A nanobody against the NGG1p interacting factor NIF3

A binder at this site must cover a surface that mixes carboxylates and exposed backbone with prolines, alanines and other nonpolar groups. Burying the nonpolar parts is generally favorable, but each polar group that loses its water needs a new partner. The target is the NGG1p interacting factor NIF3 from an Alphaproteobacteria bacterium, possibly a single domain of it, and the binder is a 116-residue nanobody.

Target sequence: MSKWLDSYRVTIFVPLDALEDFILTVSPHIPAFLGTYDHVCWWSENGIEQSRKVKDGVIKRVPCARFECSLPYDEKKVTAFIETAVKPAHPWEEPVIVIQETKNLSPA

Starting nanobody: QVQLVESGGGLVRTGGSLRLSCAASGSISSFFLAKWYRQAPGLQREWIATITPSGHTYYASSVEGRFTGSRENEETVYLYLNNLEPEDTAVYYCEVVDLVTLKSYWGQGTQVTVSS

Modelled complex:
Amino acid sequence: MSKWLDSYRVTIFVPLDALEDFILTVSPHIPAFLGTYDHVCWWSENGIEQSRKVKDGVIKRVPCARFECSLPYDEKKVTAFIETAVKPAHPWEEPVIVIQETKNLSPA
Amino acid sequence: QVQLVESGGGLVRTGGSLRLSCAASGSISSFFLAKWYRQAPGLQREWIATITPSGHTYYASSVEGRFTGSRENEETVYLYLNNLEPEDTAVYYCEVVDLVTLKSYWGQGTQVTVSS
């Protein structure tokens, strides 16, 4: 019977031009958590990110991937993953990163 | 140990152009992000450009259309500054993020001064 594990889902929006470099850099830092496999991540490439810098910018639309992975329910580990791998690997200064509390199924 | 050296700064009139360069000494992989920043006196350091390993570029809105980043070889990253204005006066810094090790390296900066 599978176990229900508390987890964090991390979602990062990544411009398509940087996606492959981002995956290669970040996925080695995703631990074996949901079973016997590490590097477990997934993404969709059919998105657009829209933004404008307040007051002085124009609206920009950038083809963007929605990159996701699951991490253990440990805020310090998620913070370290973001600060030491995700942010350094991301081409934007203010990438959109969403963290959600989730449940994952794992093998018993 | 890896050291970055920025060069190409100087004094230039409004409307002028400069080419900044950032070169690494020591071993880093060719798989890196290069980022350019500037800091004017009394202001916070401002990100202005990123150049990816494959040569794609991203710019802050304050410089887009006037500045161009490029990678012309595995050792040197450039920032072309065109149509310079007095507001562009700052110390310009490069940062290289080695994507194999996730280590970040910084140069000591090069001064750009734009006179009216």
């Amino acid at each position: 019977m599978s176990k229900w594990l508390d987890s964090y889902r991390v979602t990062i929006f990544v411009p398509l031009d940087a996606l492959e470099d981002f995956i290669l850099t970040v996925s080695p830092h995703i631990p074996a958590f949901l079973g016997t496999y590490d590097h477990v991540c997934w993404w969709s490439e059919n998105g657009i990110e829209q933004s404008r810098k307040v007051k002085d910018g124009v609206i920009k639309r950038v083809p963007c991937a929605r990159f996701e992975c699951s991490l253990p329910y440990d805020e310090k580990k998620v913070t370290a993953f973001i600060e030491t791998a995700v942010k350094p690997a991301h081409p934007w200064e203010e990438p959109v990163i969403v963290i959600q509390e989730t449940k994952n199924l794992s093998p018993a | 140990q890896v050291q970055l050296v920025e060069s190409g700064g100087g004094l230039v009139r409004t409307g002028g152009s400069l080419r900044l360069s950032c070169a690494a000494s020591g071993s880093i992989s060719s798989f890196f992000l290069a980022k350019w920043y500037r800091q004017a006196p009394g202001l916070q350091r401002e990100w202005i450009a990123t150049i990816t390993p494959s040569g794609h570029t991203y710019y802050a809105s304050s410089v887009e259309g006037r500045f161009t980043g490029s990678r012309e070889n595995e050792e040197t990253v450039y920032l072309y500054l065109n149509n310079l204005e007095p507001e562009d006066t700052a110390v310009y810094y490069c940062e290289v993020v080695d994507l194999v090790t996730l280590k970040s390296y910084w140069g000591q900066g090069t001064q750009v001064t734009v006179s009216s």

All structures and verdicts on binding here are predictions from a modeled interface, not measurements. Residues are numbered sequentially along each chain, without an antibody numbering scheme.

In the starting model, the nanobody's CDR1 and CDR2 meet the target's helical residues Asp17, Asp21 and Leu24, and CDR2 also reaches Pro91 and Trp92 in a loop. CDR3 lies against the target's Thr25, His29, Ala85, Pro88 and Ala89, while the framework contacts its Glu93 and Lys60. Each design makes one substitution in the incumbent, the best design so far, and is compared with it.

F31M replaces the nanobody's Phe31, a CDR1 ring resting against the target's Asp21 and Leu24. By the model, this design is less likely to bind, and the starting sequence stays the incumbent. The complex cannot be placed reliably, so there are no new contacts to read. A flexible thioether may cover less surface than the ring while offering the carboxylate no good partner.

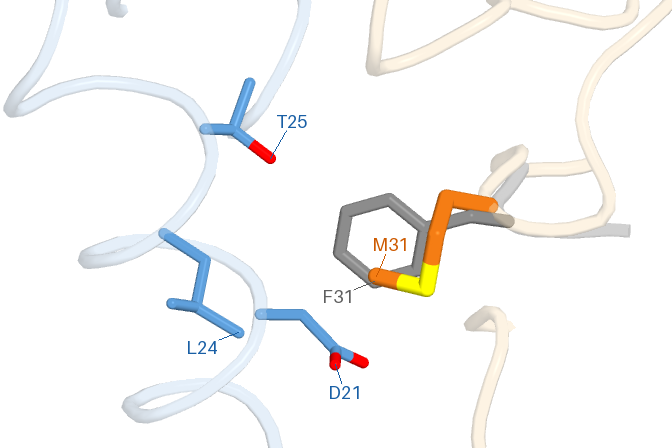
F31M beside the target's Asp21, Leu24 and Thr25, with the old side chain in gray, the new one in orange and target residues in blue. In every panel, a dashed line is a polar contact in that particular model; the discussion ignores those that don't recur across predictions.

F31R exchanges the same ring, next to Asp21 and Leu24, for a long cationic side chain. The model finds the design more likely to bind, and it becomes the incumbent. Arg31 forms a salt bridge with the target's Asp21 and hydrogen bonds to both the Asp21 backbone and Thr25. Its guanidinium group probably helps by satisfying several polar groups that phenylalanine could not.

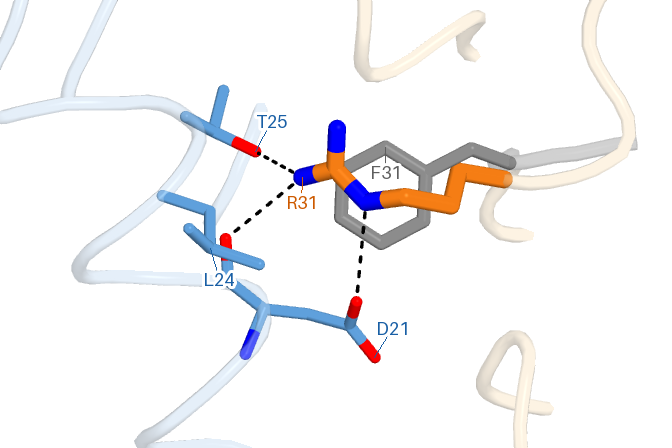
F31R with the target's Asp21, Leu24 and Thr25.

L99N alters CDR3, where Leu99 touches the target's Thr25 and Ala89. Binding is predicted to be much less likely, so leucine stays. Asn99 touches only Thr25, and the nanobody's Arg31 loses both hydrogen bonds. New bonds from its Lys35 to the target's Lys87 backbone and from its Ser54 to Asp21 do not compensate. The short amide seems to give up nonpolar contact without reaching a polar partner.

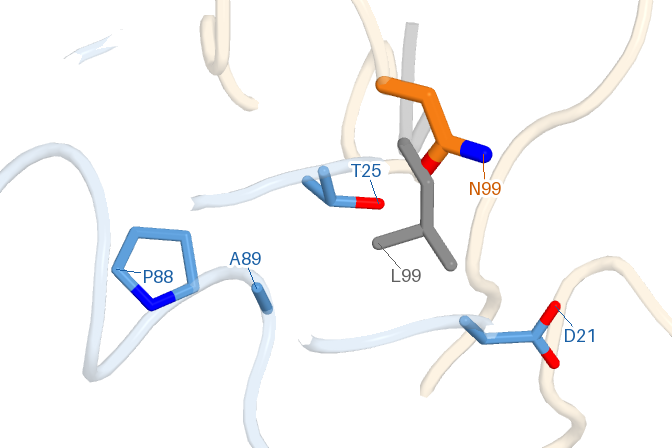
L99N with the target's Asp21, Thr25, Pro88 and Ala89.

R31S shortens the CDR1 arginine that pairs with the target's Asp21 and bonds to Thr25. The result is less likely to bind in the model, and Arg31 is retained. Ser31 makes no consistent contact with the target. Its hydroxyl can donate a hydrogen bond but presumably sits too far from the helix to do so.

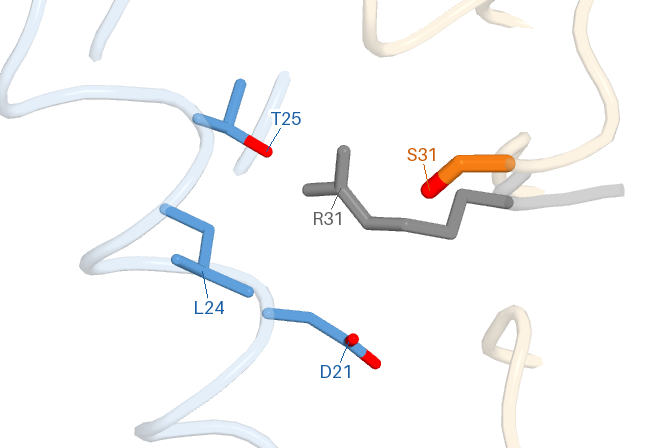
R31S with the target's Asp21, Leu24 and Thr25.

Y58M changes CDR2, where Tyr58 lies against the target's Pro15, Pro91 and Trp92. This design is more likely to bind, by the model, and the incumbent now carries F31R/Y58M. Met58 keeps both prolines, gives up Trp92 and adds Asp17 and Ala18. Elsewhere, the nanobody's Trp47 picks up Trp92, its Lys35 meets Pro91, and its Glu46 forms a salt bridge with the target's Lys53. A flexible chain may fit between helix and loop better than a rigid ring, letting its neighbors settle closer.

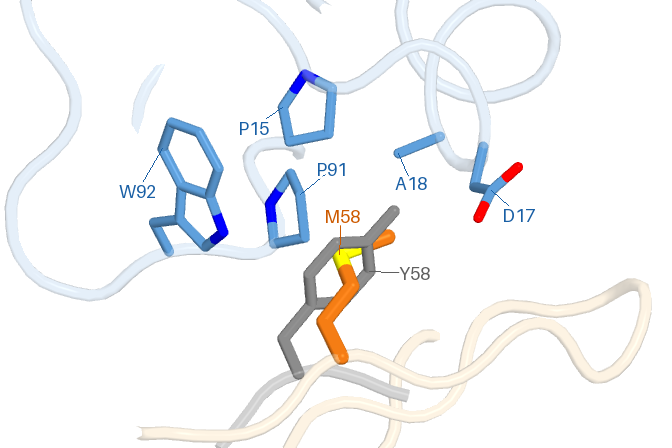
Y58M with the target's Pro15, Asp17, Ala18, Pro91 and Trp92.

L99Q puts a glutamine in place of the CDR3 leucine that touches the target's Thr25 and Ala89. The model rates it more likely to bind, making F31R/Y58M/L99Q the incumbent. Gln99 stays against Thr25 and hydrogen bonds to both Thr25 and the Pro88 backbone. One methylene longer than asparagine, it apparently has the reach to link the two helices.

Other contacts shift too. The nanobody's Lys35 gains a salt bridge with Glu93, its Tyr37 settles against that same glutamate, and its Ser54 backbone bonds to Asp21. The salt bridges from its Arg31 and Glu46 disappear, as does the contact between Trp47 and Trp92, so the improvement probably reflects the whole exchange.

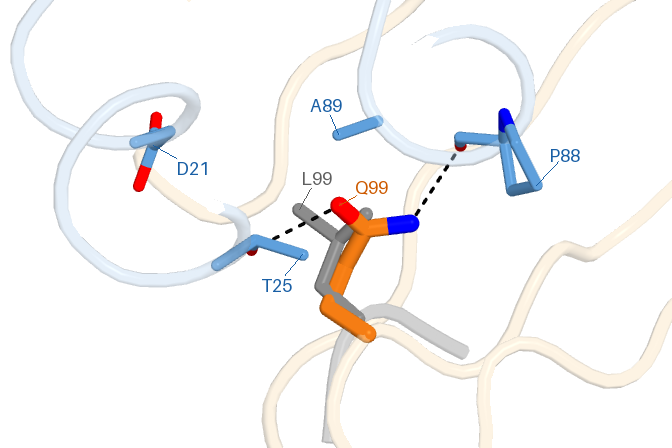
L99Q with the target's Asp21, Thr25, Pro88 and Ala89.

T52G removes the side chain of Thr52 in CDR2, which touches the target's Ala18 and hydrogen bonds to Asp21. The predicted chance of binding falls sharply, and the incumbent stands. No trustworthy arrangement of the complex emerges. Glycine can supply neither side-chain interaction, and it may also loosen the loop.

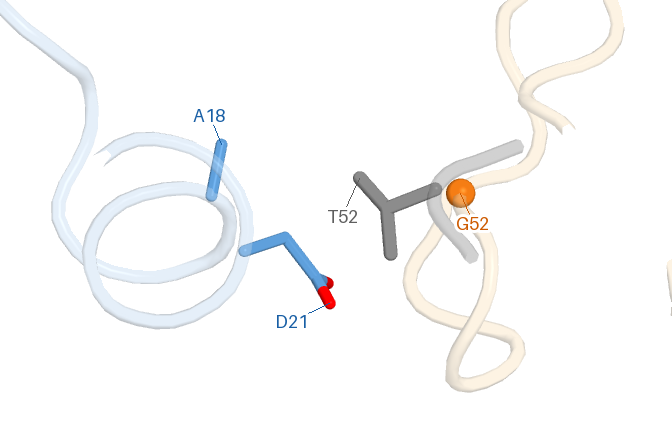
T52G, overlaid on the incumbent's pose, with the target's Ala18 and Asp21.

S54T adds a methyl group to Ser54 in CDR2, which bonds to the target's Asp21 through both backbone and side chain. The model judges this design far less likely to bind, so serine remains. Thr54 keeps the side-chain bond but not the backbone one. At the target's Glu93, the Lys35 salt bridge and the close fit of Tyr37 are lost, although an unfavorable approach by the nanobody's Glu95 also goes. The branch may distort the loop enough to shift the whole nanobody.

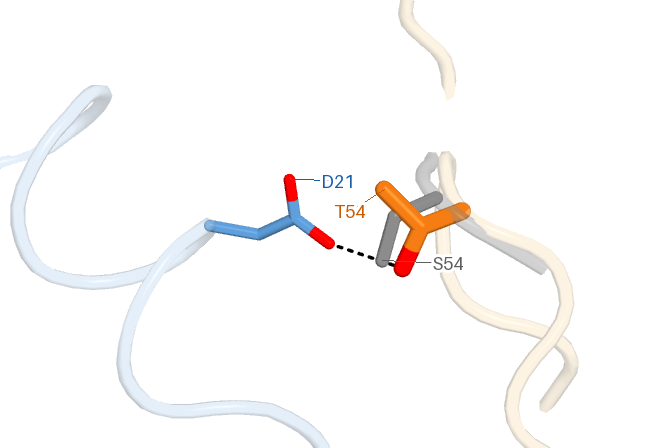
S54T with the target's Asp21.

R31K keeps the positive charge at a position where arginine now touches the target's Leu24 and bonds to Thr25 and the Asp21 backbone. By the model, the lysine design is less likely to bind, and it is set aside. Lys31 finds no stable contact, and the nanobody's His56 loses its bond to the Asp17 backbone. Charge alone appears insufficient, perhaps because a single ammonium group cannot span acceptors as guanidinium does.

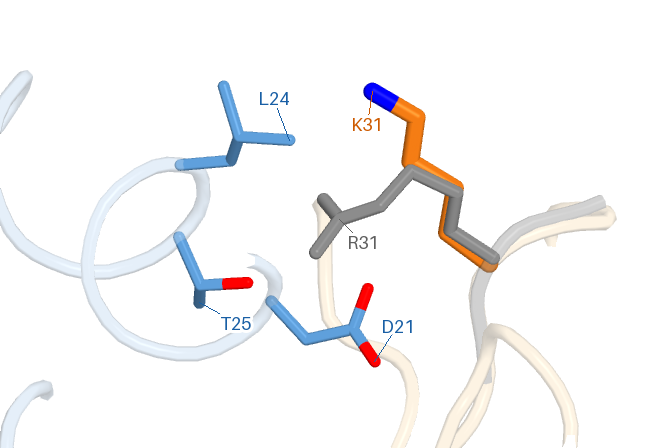
R31K with the target's Asp21, Leu24 and Thr25.

Q99M puts a nonpolar chain of similar length where Gln99 bonds to the target's Thr25 and Pro88 backbone. Binding becomes less likely in the model, and glutamine is kept. Met99 touches Asp21, Thr25 and Ala89 but makes neither hydrogen bond. The nanobody's Glu46 regains Lys53 and its Ser61 reaches the target's Asp56 and Val58, while its Lys35 salt bridge and bonds from Ser54 and His56 are lost. Reach without a polar tip seems to be only part of what this position needs.

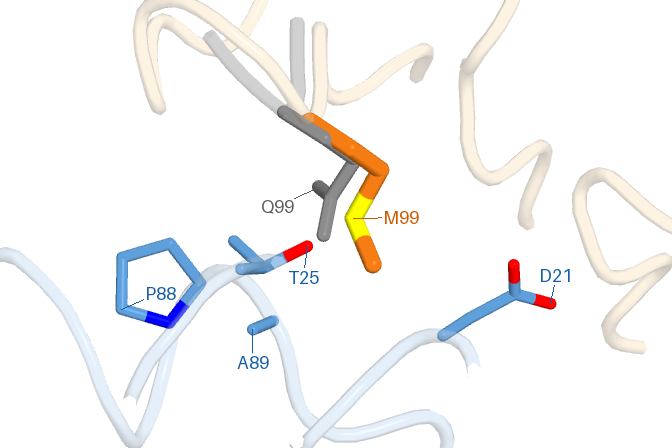
Q99M with the target's Asp21, Thr25, Pro88 and Ala89.

R31E reverses the charge of the CDR1 residue that contacts the target's Asp21, Leu24 and Thr25. This design is predicted to be much less likely to bind and is dropped. The model cannot settle on a binding position. Glutamate would face a like charge in Asp21 and could not donate to its backbone carbonyl, which may explain a larger penalty than serine or lysine incurs.

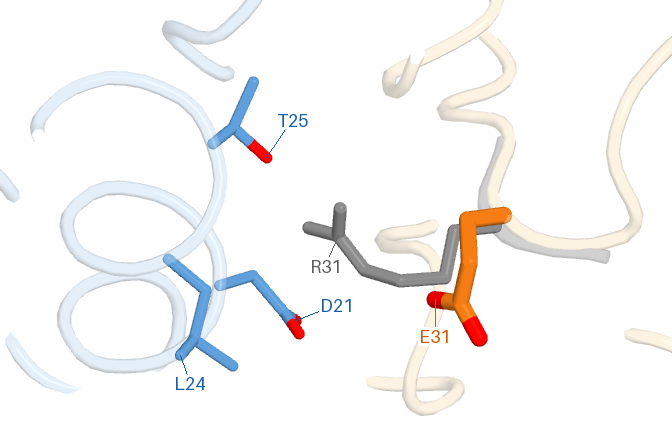
R31E with the target's Asp21, Leu24 and Thr25.

T50D introduces a carboxylate at Thr50, a CDR2 residue that rests against the target's Pro91 and bonds to its backbone. The model makes binding far less likely, leaving the incumbent unchanged. The placement of the nanobody is uncertain. Proline's backbone offers only an acceptor, so aspartate would probably bury a charge beside a carbonyl it cannot satisfy.

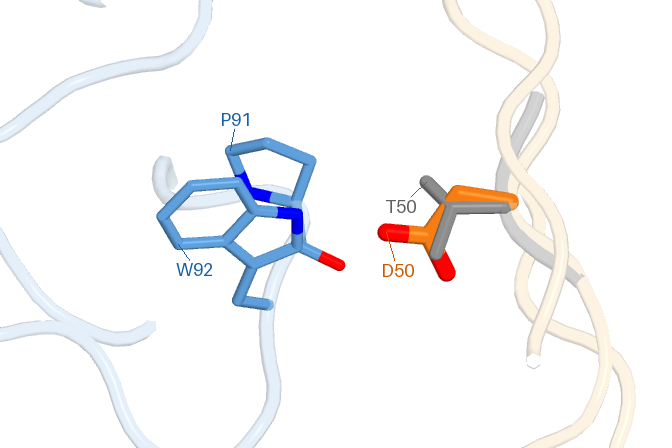
T50D, overlaid on the incumbent's pose, with the target's Pro91 and Trp92.

Q99T places a short, branched alcohol where glutamine links the target's Thr25 and Pro88. A large drop in the predicted likelihood of binding keeps Gln99 in place. Thr99 merely touches Thr25, and the nanobody's Arg31 loses its contacts with Asp21, Leu24 and Thr25. Asparagine also disturbed Arg31, which suggests that a longer residue at 99 helps support it over the shared Thr25.

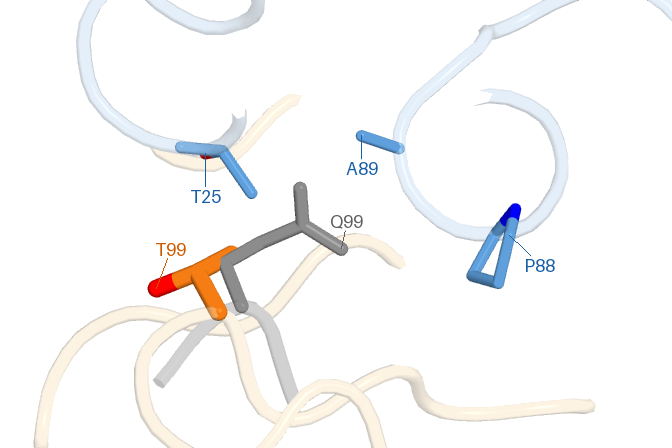
Q99T with the target's Thr25, Pro88 and Ala89.

M58V shortens the CDR2 methionine that spans the target's Pro15, Asp17, Ala18 and Pro91. The design is much less likely to bind, according to the model, and methionine stays. Val58 reaches only Pro91. The nanobody's Thr52 moves against Asp21, but Arg31 leaves Leu24, and Lys35 and Tyr37 lose contacts with Glu93. Valine is probably too short for a space that both tyrosine and methionine can cross.

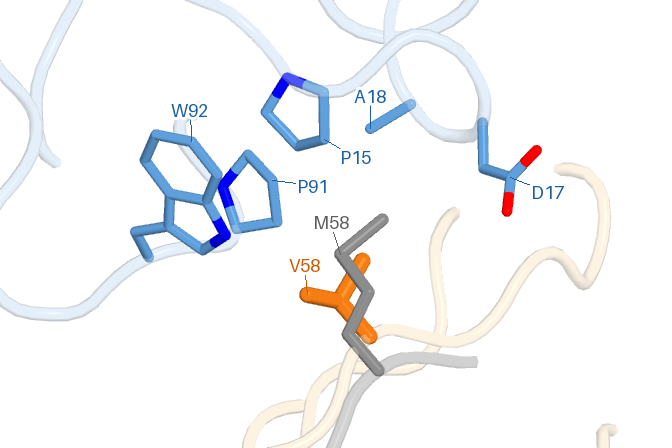
M58V with the target's Pro15, Asp17, Ala18, Pro91 and Trp92.

L102P substitutes proline for the CDR3 leucine lying against the target's His29, Ala85 and Pro88. Modeled binding is far less likely, so Leu102 is retained. The prediction gives no dependable complex. Proline has less reach and also constrains the backbone, and either could undo the fit of CDR3.

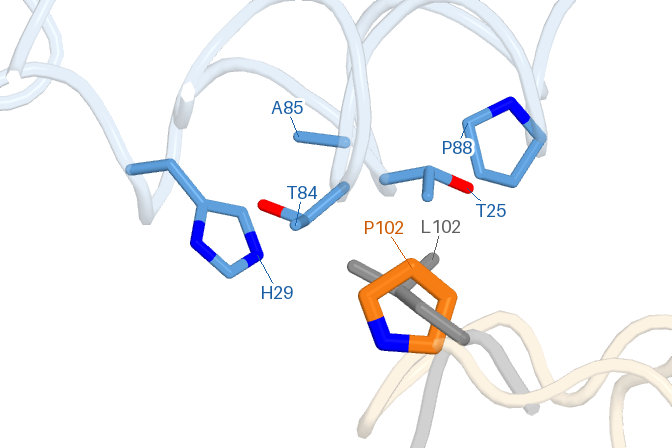
L102P with the target's Thr25, His29, Thr84, Ala85 and Pro88.

T52I keeps the branching of Thr52 but removes the hydroxyl that bonds to the target's Asp21, next to its contact with Ala18. The model considers this design much less likely to bind, and the incumbent holds. Its docking is unresolved. Isoleucine would deprive the carboxylate of a donor and might crowd the helix as well.

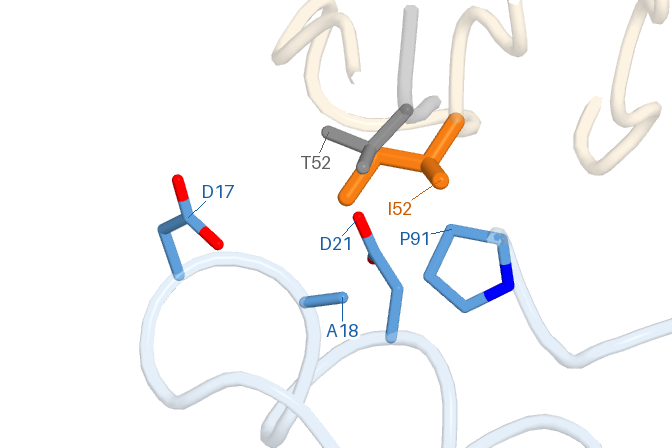
T52I with the target's Asp17, Ala18, Asp21 and Pro91.

T50Q offers a longer, neutral side chain where Thr50 touches the target's Pro91 and bonds to its backbone. It is far less likely to bind, by the model, and is not carried forward. No reliable binding mode appears. Since glutamine can donate a hydrogen bond, this result and the aspartate together suggest that the position needs threonine's compact geometry as well as a donor.

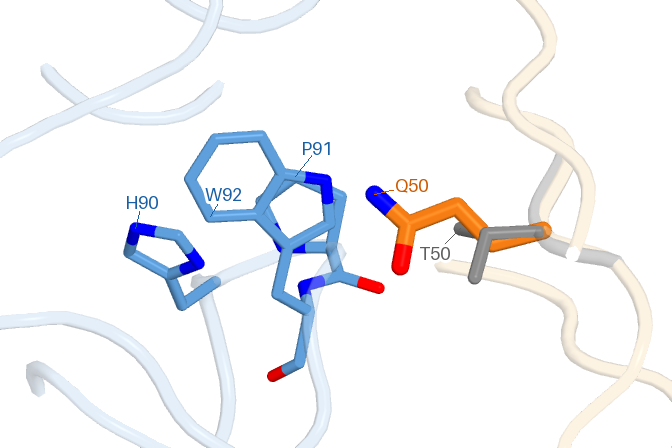
T50Q, overlaid on the incumbent's pose, with the target's His90, Pro91 and Trp92.

P53S replaces the CDR2 proline that rests against the target's Asp21. The prediction is a design less likely to bind, so proline stays. Ser53 does hydrogen bond to Asp21, and the nanobody's Ser61 gains a bond to the target's Asp56, but Arg31 loses its bond to the Asp21 backbone. Proline's rigidity may be worth more than another donor to a carboxylate that already has partners.

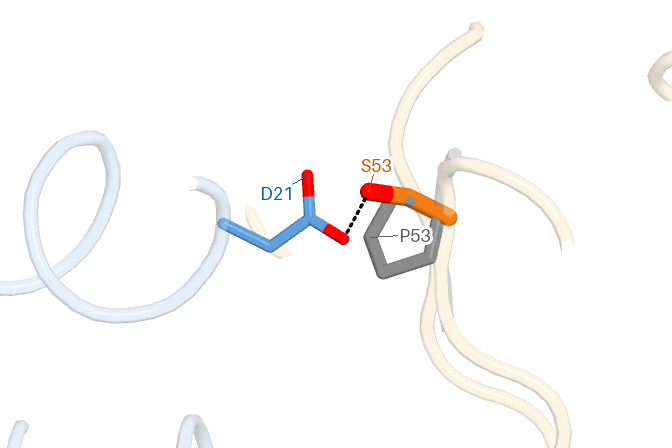
P53S with the target's Asp21.

T52A trims Thr52 to a methyl group at its contact with the target's Ala18 and Asp21. Binding is much less likely by the model, and threonine is kept. The complex has no well-defined geometry. Glycine, alanine and isoleucine differ widely in size yet all fare badly, which points to the missing hydroxyl as the probable common cause.

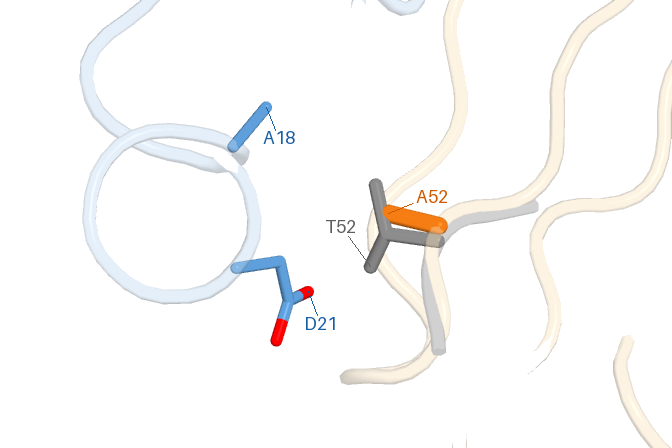
T52A with the target's Ala18 and Asp21.

The best design overall is F31R/Y58M/L99Q. It has a confidently modeled interface and is predicted to be far more likely to bind than the starting nanobody.

Final nanobody: QVQLVESGGGLVRTGGSLRLSCAASGSISSRFLAKWYRQAPGLQREWIATITPSGHTMYASSVEGRFTGSRENEETVYLYLNNLEPEDTAVYYCEVVDQVTLKSYWGQGTQVTVSS

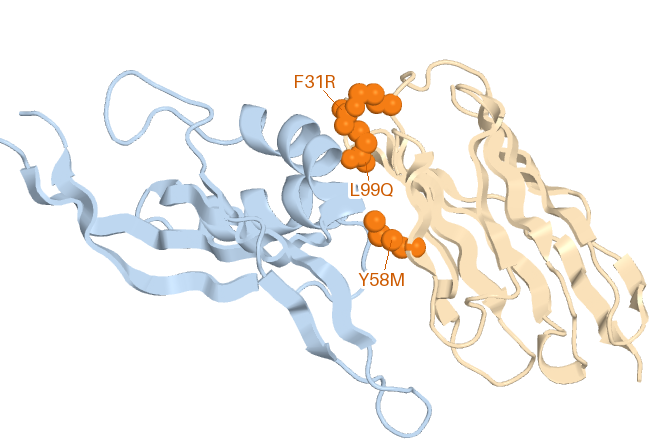
The whole final complex, with the target in pale blue, the nanobody in pale orange and the side chains that differ from the start as orange spheres.

The predictions favor a binder that places hydrogen-bond donors precisely around the target's Asp21 and Thr25. In CDR2, that means the small hydroxyl residues Thr52 and Ser54, with Pro53 between them, and Thr50 facing the target's Pro91 backbone. Position 31 does best with arginine, which reaches Thr25 and the Asp21 backbone even without a salt bridge. Position 99 does best with glutamine, long and polar enough to join Thr25 to Pro88.

The favored nonpolar contacts also depend on reach, with Met58 extending from the target's Pro15 and Ala18 to Pro91, and Leu102 covering His29, Ala85 and Pro88. The nanobody's Lys35 and Tyr37 engage Glu93, and its Glu64 pairs with Lys60, though no substitution tests these directly. The predictions argue against acidic residues at 31 or 50, a longer side chain at 50, loss of the hydroxyl at 52, branching at 54, short side chains at 31, 58 or 99, and proline at 102.